A site that mixes exposed hydrophobic side chains with acidic ones poses a double problem: a binder has to cover the greasy surface without leaving nearby charges and backbone groups short of partners. Here that site spans helices and loops of a bacterial gamma-glutamylcyclotransferase AIG2-like domain-containing protein, and the binder is a nanobody. All structures and effects described are model predictions, and none has been tested experimentally.

Target sequence: MKPLFVYGTLCPGRSNAHILEAIGGEWRPGYVTGTFYARGWGAAADFPGIVLDAHGPRVNGYLFLSDRLAAHWPMLDDFEEGYDRVPVEVTTDDGQQISAWIYQLQPRG

Starting nanobody: QVQLQESGGGLVQPGGSLRLSCAASGSDSPIPLMGWYRQPPGKQREWVATISLRGNTNYADSVKGRFAISRDNAKNTVYLQMNDLKPEDTAVYYCNAAKRMFGSWGQGTQVTVSS

Backbone model:
């Protein structure tokens, strides 16, 4: 099961952490690379987001690992309006590379 | 600021039914995710059910088949139909409304299931 990488309010201790806590799973810290925007655009205009870039700066966050994620992707996709769920390679703090999902900002329209 | 007002709680016998409602105000746009949580006596708050803006629903295992979440997007209102109620369903039920930057919680409504 491919985990979800989060870098915003879904992270542990943040305002929407309860959404993933309700699913239940395990957390691992790590990072991806990309350009982090404090404010997005379109449906994400008031919210931060990343545009992935293999040559960009590190963006820290967490992998959420859960066998129950498959049942919740439709809900999470709806919650993440203005973002696309795409594959990404996450580097964990212990140096492992893990294939995961991430929500990145949609292209500017 | 999103404000949430729960209603519909009360005292019911085992096997009975209740319908909870939660109206959201203070938002001009539909709320992406709404849900119900509950806090049983002496226990931590636990998740019950969520519904997304497009109507995707998820339920805790303990309530599947007995509870149904629904929403009326025109009224920004979420409902929880609770059937076949059991004493272990006794709790304060809280409404939650979540947006990417923050969420809001209601004050709660008491549901008591007792003979």

Numbering is sequential along each chain and follows no antibody scheme. Each design is compared with the template, meaning the best sequence so far, and its replacements carry forward only if it becomes the new template.

R54N+A98W is predicted to make binding much weaker. In the template, R54 of CDR2 forms a salt bridge with target D78, while A98 of CDR3 just grazes target N16, I19 and F79. The variant has no reliable pose. Losing the charge pair or crowding in a tryptophan could each be responsible.

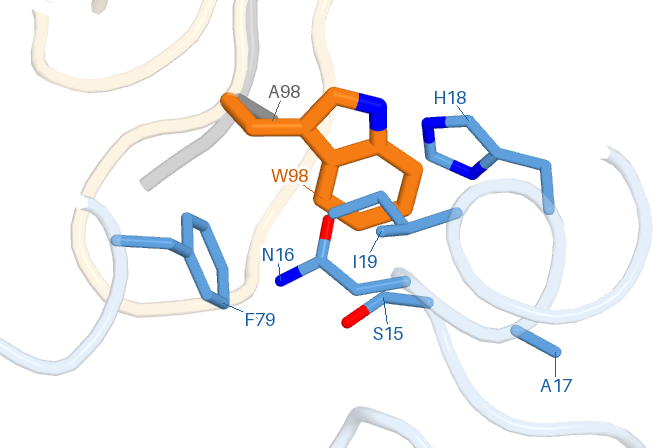
A98W overlaid on the template's pose near target N16, I19 and F79, with the old side chain gray, the new one orange and target residues blue. These views use one predicted model apiece and draw its polar contacts as dashes; a bond that most other predictions lack is treated as absent in the text.

The R54Y variant is expected to bind the target far less avidly than the template. It cannot be placed with confidence either, but this time the loss traces to one position. Tyrosine cannot supply arginine's positive charge, which suggests that the salt bridge to target D78 matters.

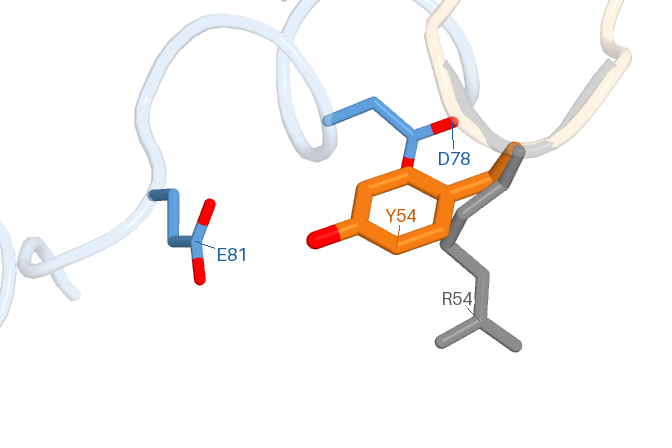
R54Y overlaid on the template's pose, beside target D78 and E81.

With K99T, the binder is predicted to bind the target far more avidly, and this design becomes the template. Lysine and threonine at this CDR3 position both hydrogen-bond to target N16 through the backbone, so the contacts do not explain the gain. A compact, branched side chain might help the loop hold its shape.

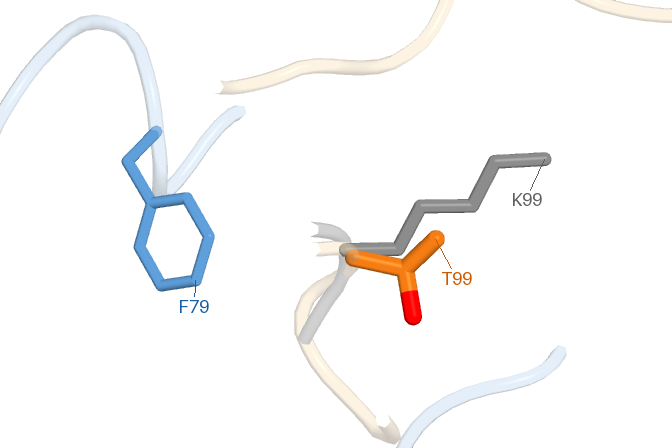
K99T beside target F79.

If S52N+T99N+F102L were made, binding would be expected to suffer severely. In the template, S52 of CDR2 lies against target M75 and hydrogen-bonds to target D78; in CDR3, T99 bonds to target N16 and F102 only skims the surface. With no dependable pose for the variant, the loss cannot be assigned to any one replacement.

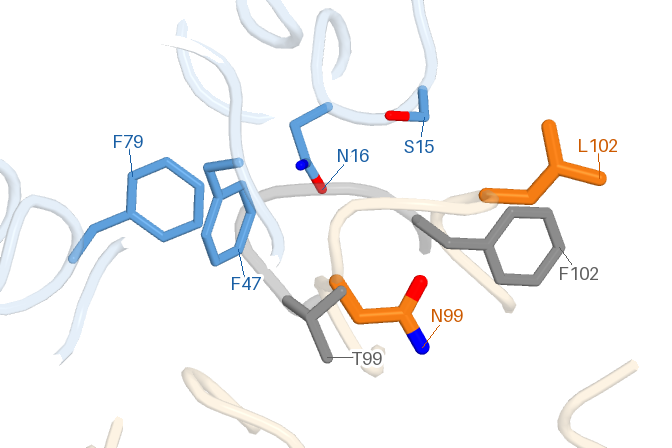
T99N and F102L near target S15, N16, F47 and F79.

Taken as a whole, the R54T+N58V+R100F variant is computed to bind much less tightly than the template. It removes the side chains behind the R54 salt bridge, the bond from CDR2's N58 to the backbone of target A71, and the bonds from CDR3's R100 to the backbone of target A43 and F79. No trustworthy pose emerges, plausibly because so much polar anchoring goes at once.

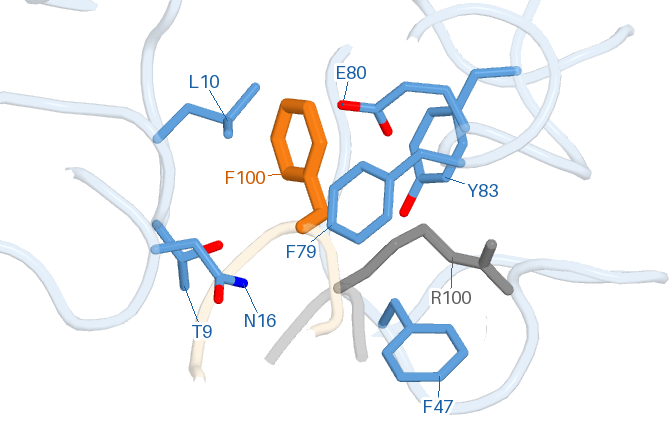
R100F overlaid on the template's pose, among target T9, F47, F79, E80 and Y83.

Our model estimates that N58S diminishes binding. Asparagine bonds to the backbone of target A71 and rests on target H72, whereas serine, apparently too short, only brushes H72. Elsewhere, binder R54 gains a salt bridge with target E81, and a backbone bond to target S15 shifts from binder M101 to G103, without making up the difference.

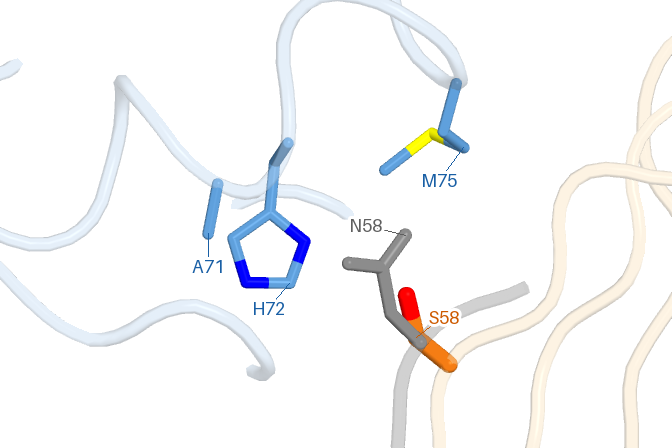
N58S beside target A71, H72 and M75.

N96S+M101Y is expected to make binding much weaker. In CDR3, N96 hydrogen-bonds to and lies against target H18, while serine keeps no steady contact. Tyrosine at 101 retains methionine's backbone bond to target S15 and its contact with target F47. The lost histidine interaction is the more visible cause, though the bulkier tyrosine may also contribute.

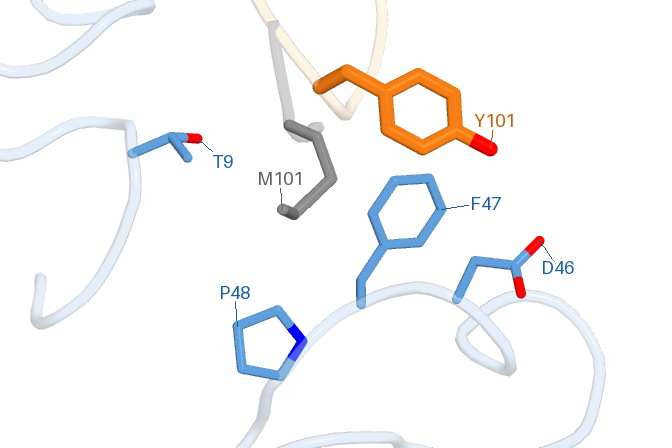
M101Y near target T9, D46, F47 and P48.

The L33F+T50F+R100I variant is predicted to bind far less avidly than the template. L33 of CDR1 fits against target I19, M75 and F79, and T50 of CDR2 sits at the edge of that hydrophobic patch. Phenylalanines may overfill the space, and isoleucine cannot make the side-chain hydrogen bonds of binder R100. The pose is too uncertain to distinguish these explanations.

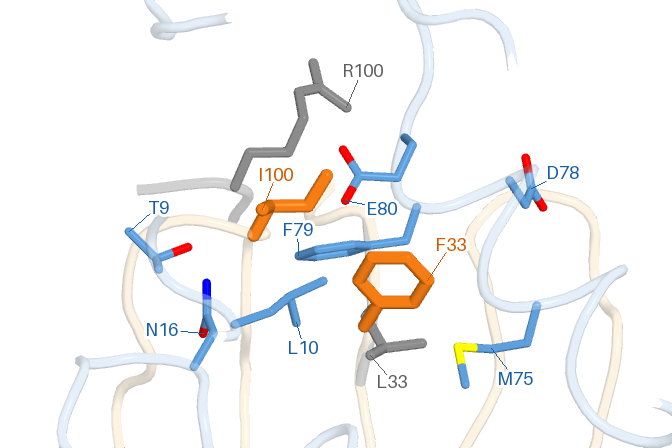
R100I and L33F overlaid on the template's pose, near target T9, N16, M75 and F79.

With S29Y, the binder is expected to bind the target much as before. Neither serine nor tyrosine at this CDR1 position makes a lasting contact in this design, which fits the lack of effect.

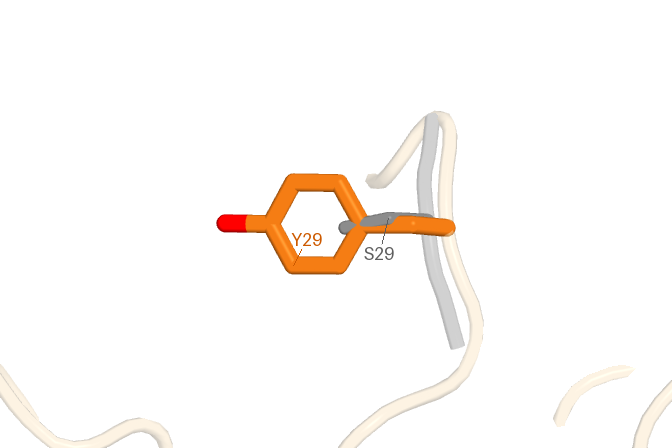
S29Y, with no target residue close enough to be drawn.

If F102Q were made, predicted binding would be essentially untouched. Phenylalanine and glutamine both only skim target S15 and N16, so the aromatic ring seems to add little.

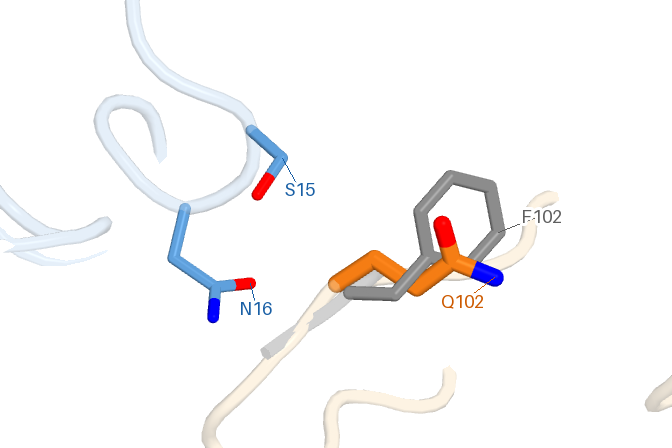
F102Q beside target S15 and N16.

Taken alone, the F102S variant is computed to bind about as tightly as the template. Serine keeps the same glancing contact with target S15 and N16, suggesting that the position does not need bulk either.

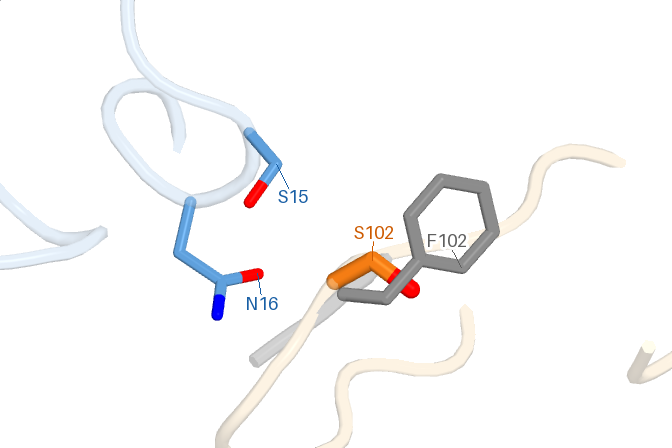
F102S beside target S15 and N16.

Our model estimates that N58R+F102Y sharply diminishes binding. Arginine lies against target A71 and H72 but lacks asparagine's hydrogen bond to the target backbone, and binder S52 loses contact with target M75. Tyrosine at 102 stays peripheral. Given the single replacements at both positions, N58R is the likelier cause, although it is not isolated here.

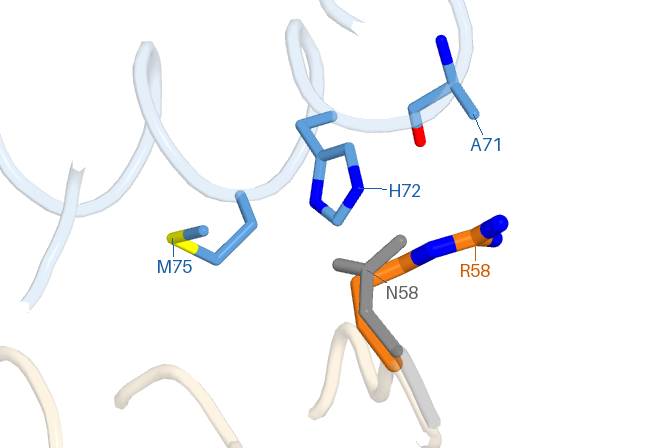
N58R beside target A71, H72 and M75.

N56R is predicted to make binding weaker. This CDR2 residue keeps its contact with target P74 and adds a salt bridge to target D78, while binder S52 comes away from target M75. Binder S52 and R54 already engage that aspartate, so another long cation may crowd the site more than it helps.

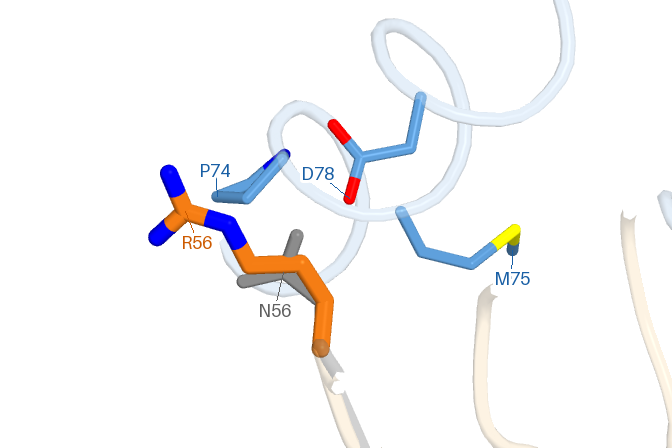
N56R near target P74, M75 and D78.

The G55K+N56T variant is expected to bind about as well as the template. Lysine at 55 in CDR2 gives up glycine's faint contact with target D78. Threonine still rests on target P74, reaches target M75 and hydrogen-bonds to D78, perhaps offsetting the contact that binder S52 again loses with M75.

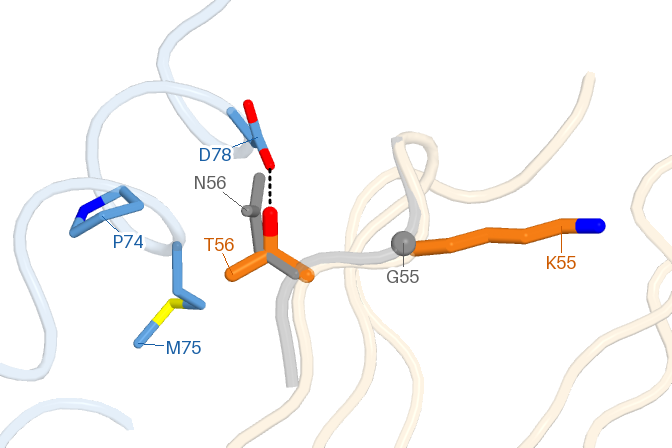
N56T and G55K near target P74, M75 and D78.

With S29Y+P32K, the binder is predicted to bind more avidly, and this design becomes the template. In CDR1, lysine keeps proline's contact with target F79 and adds a salt bridge to target E81. Binder Y29 now lies against target D46 and F47, although binder L33 loses contact with F79. Since S29Y alone is neutral, the gain seems to need P32K, either for its charge or because removing proline lets the loop bring the tyrosine into reach.

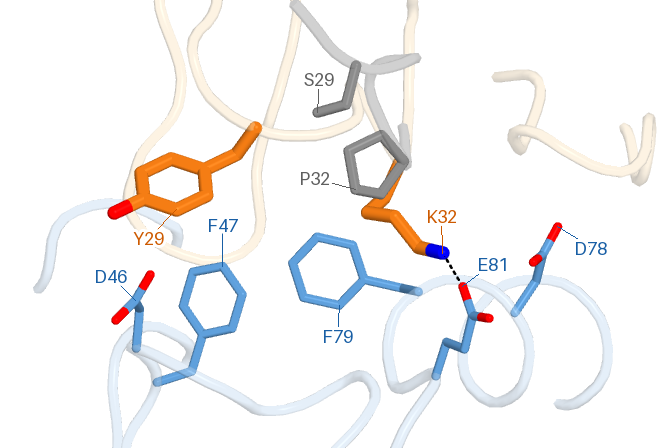
P32K and S29Y near target D46, F47, F79 and E81.

If L53N+R100K+F102E were made, binding would be expected to improve, so all three enter the template. Lysine at 100 keeps arginine's backbone bonds to target T9 and N16 and its contacts with target F47 and Y83. It also touches target F79 and pairs with target E80, as arginine does in the starting design.

In CDR2, asparagine at 53 loses leucine's backbone bond to target D78, while glutamate at 102 stays peripheral. Binder L33 regains target F79, and binder S52 loses target M75. The lysine's fit is an appealing explanation, but no design separates these replacements.

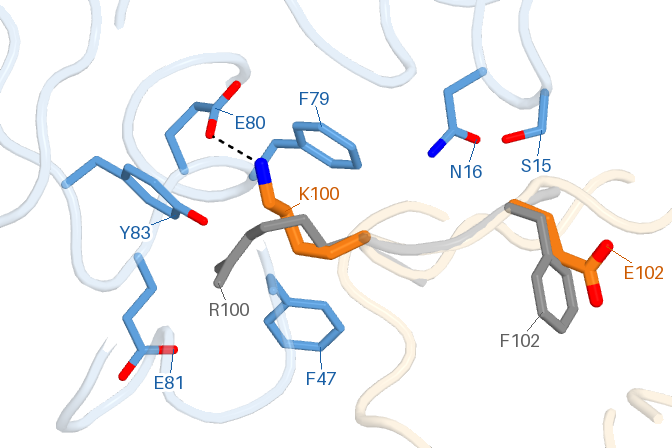
R100K and F102E among target S15, N16, F47, F79, E80 and Y83.

On its own, K32H is predicted to leave binding about as tight as in the template. Histidine still rests on target F79 and meets target E81 with packing and a hydrogen bond in place of the salt bridge. A polar partner for that glutamate appears to be enough.

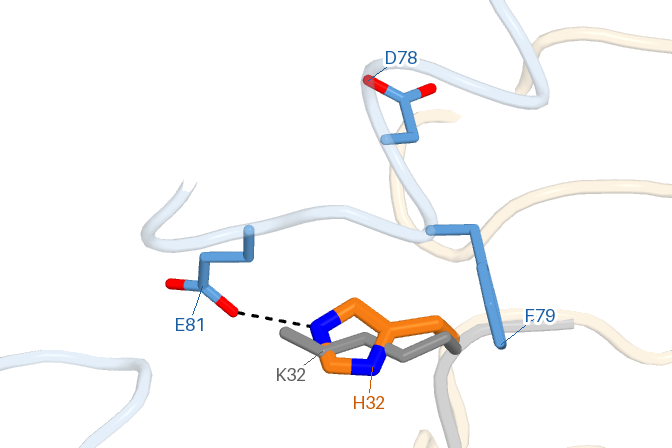
K32H near target D78, F79 and E81.

Our model estimates that T99Y+E102Y greatly diminishes binding. Tyrosine at 99 loses the backbone bond to target N16, and position 102 remains marginal. Binder G103 loses its backbone bonds to target S15 and N16, and binder K100 comes off target F79. A new bond from binder Y29 to target D46 does not compensate. The added bulk probably unseats CDR3, though either tyrosine could contribute.

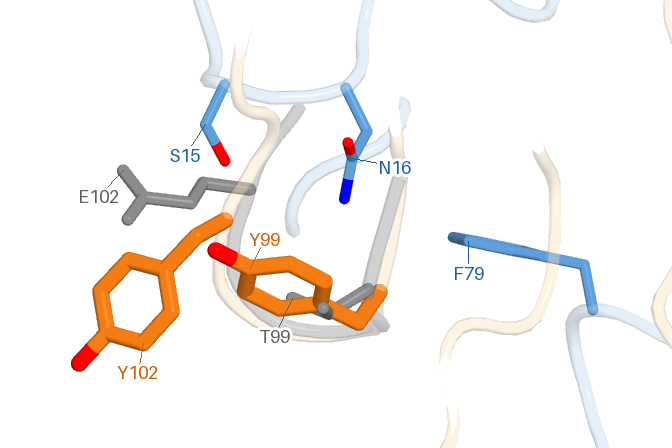
T99Y and E102Y near target S15, N16 and F79.

The best design overall carries S29Y+P32K+L53N+K99T+R100K+F102E. It is predicted to bind far better than the starting nanobody, with a confidently modelled interface.

Final sequence: QVQLQESGGGLVQPGGSLRLSCAASGSDYPIKLMGWYRQPPGKQREWVATISNRGNTNYADSVKGRFAISRDNAKNTVYLQMNDLKPEDTAVYYCNAATKMEGSWGQGTQVTVSS

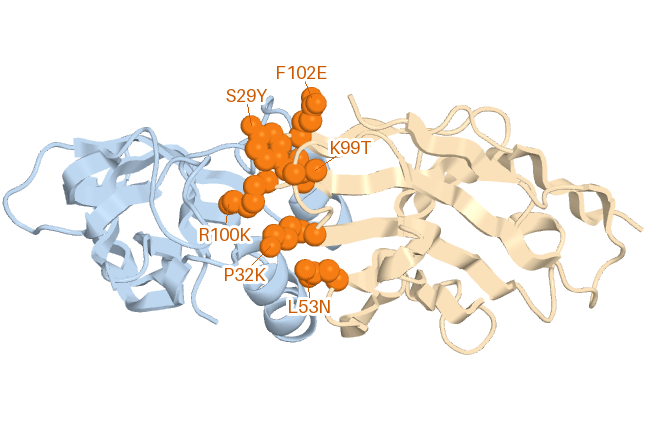
The final complex, with the target pale blue, the binder pale orange and side chains that differ from the start as orange spheres.

The predictions favor a binder whose CDR3 backbone, at positions 99, 100, 101 and 103, hydrogen-bonds to target T9, S15 and N16. Threonine is the preferred residue among those tried at 99. Position 100 suits a long, positively charged side chain that can lie against target F47, F79 and Y83 and reach target E80. Binder N96, Y37 and W105 hold target H18, binder W47 covers target A22, and leucine at 33 fills the patch formed by target I19, M75 and F79.

Around target D78, the models favor serine at 52, arginine at 54 and a small polar residue at 56, with asparagine at 58 reaching the backbone of target A71. In CDR1 they favor lysine or histidine at 32, facing target E81, in company with tyrosine at 29. Position 102 accepts quite different side chains. The replacements to avoid are those that remove the charge at 54, put arginine at 56 or give up the asparagine at 58. Combined designs also warn, less directly, against shortening 96, making 100 hydrophobic, or adding aromatic bulk at 33, 50, 98 or 99.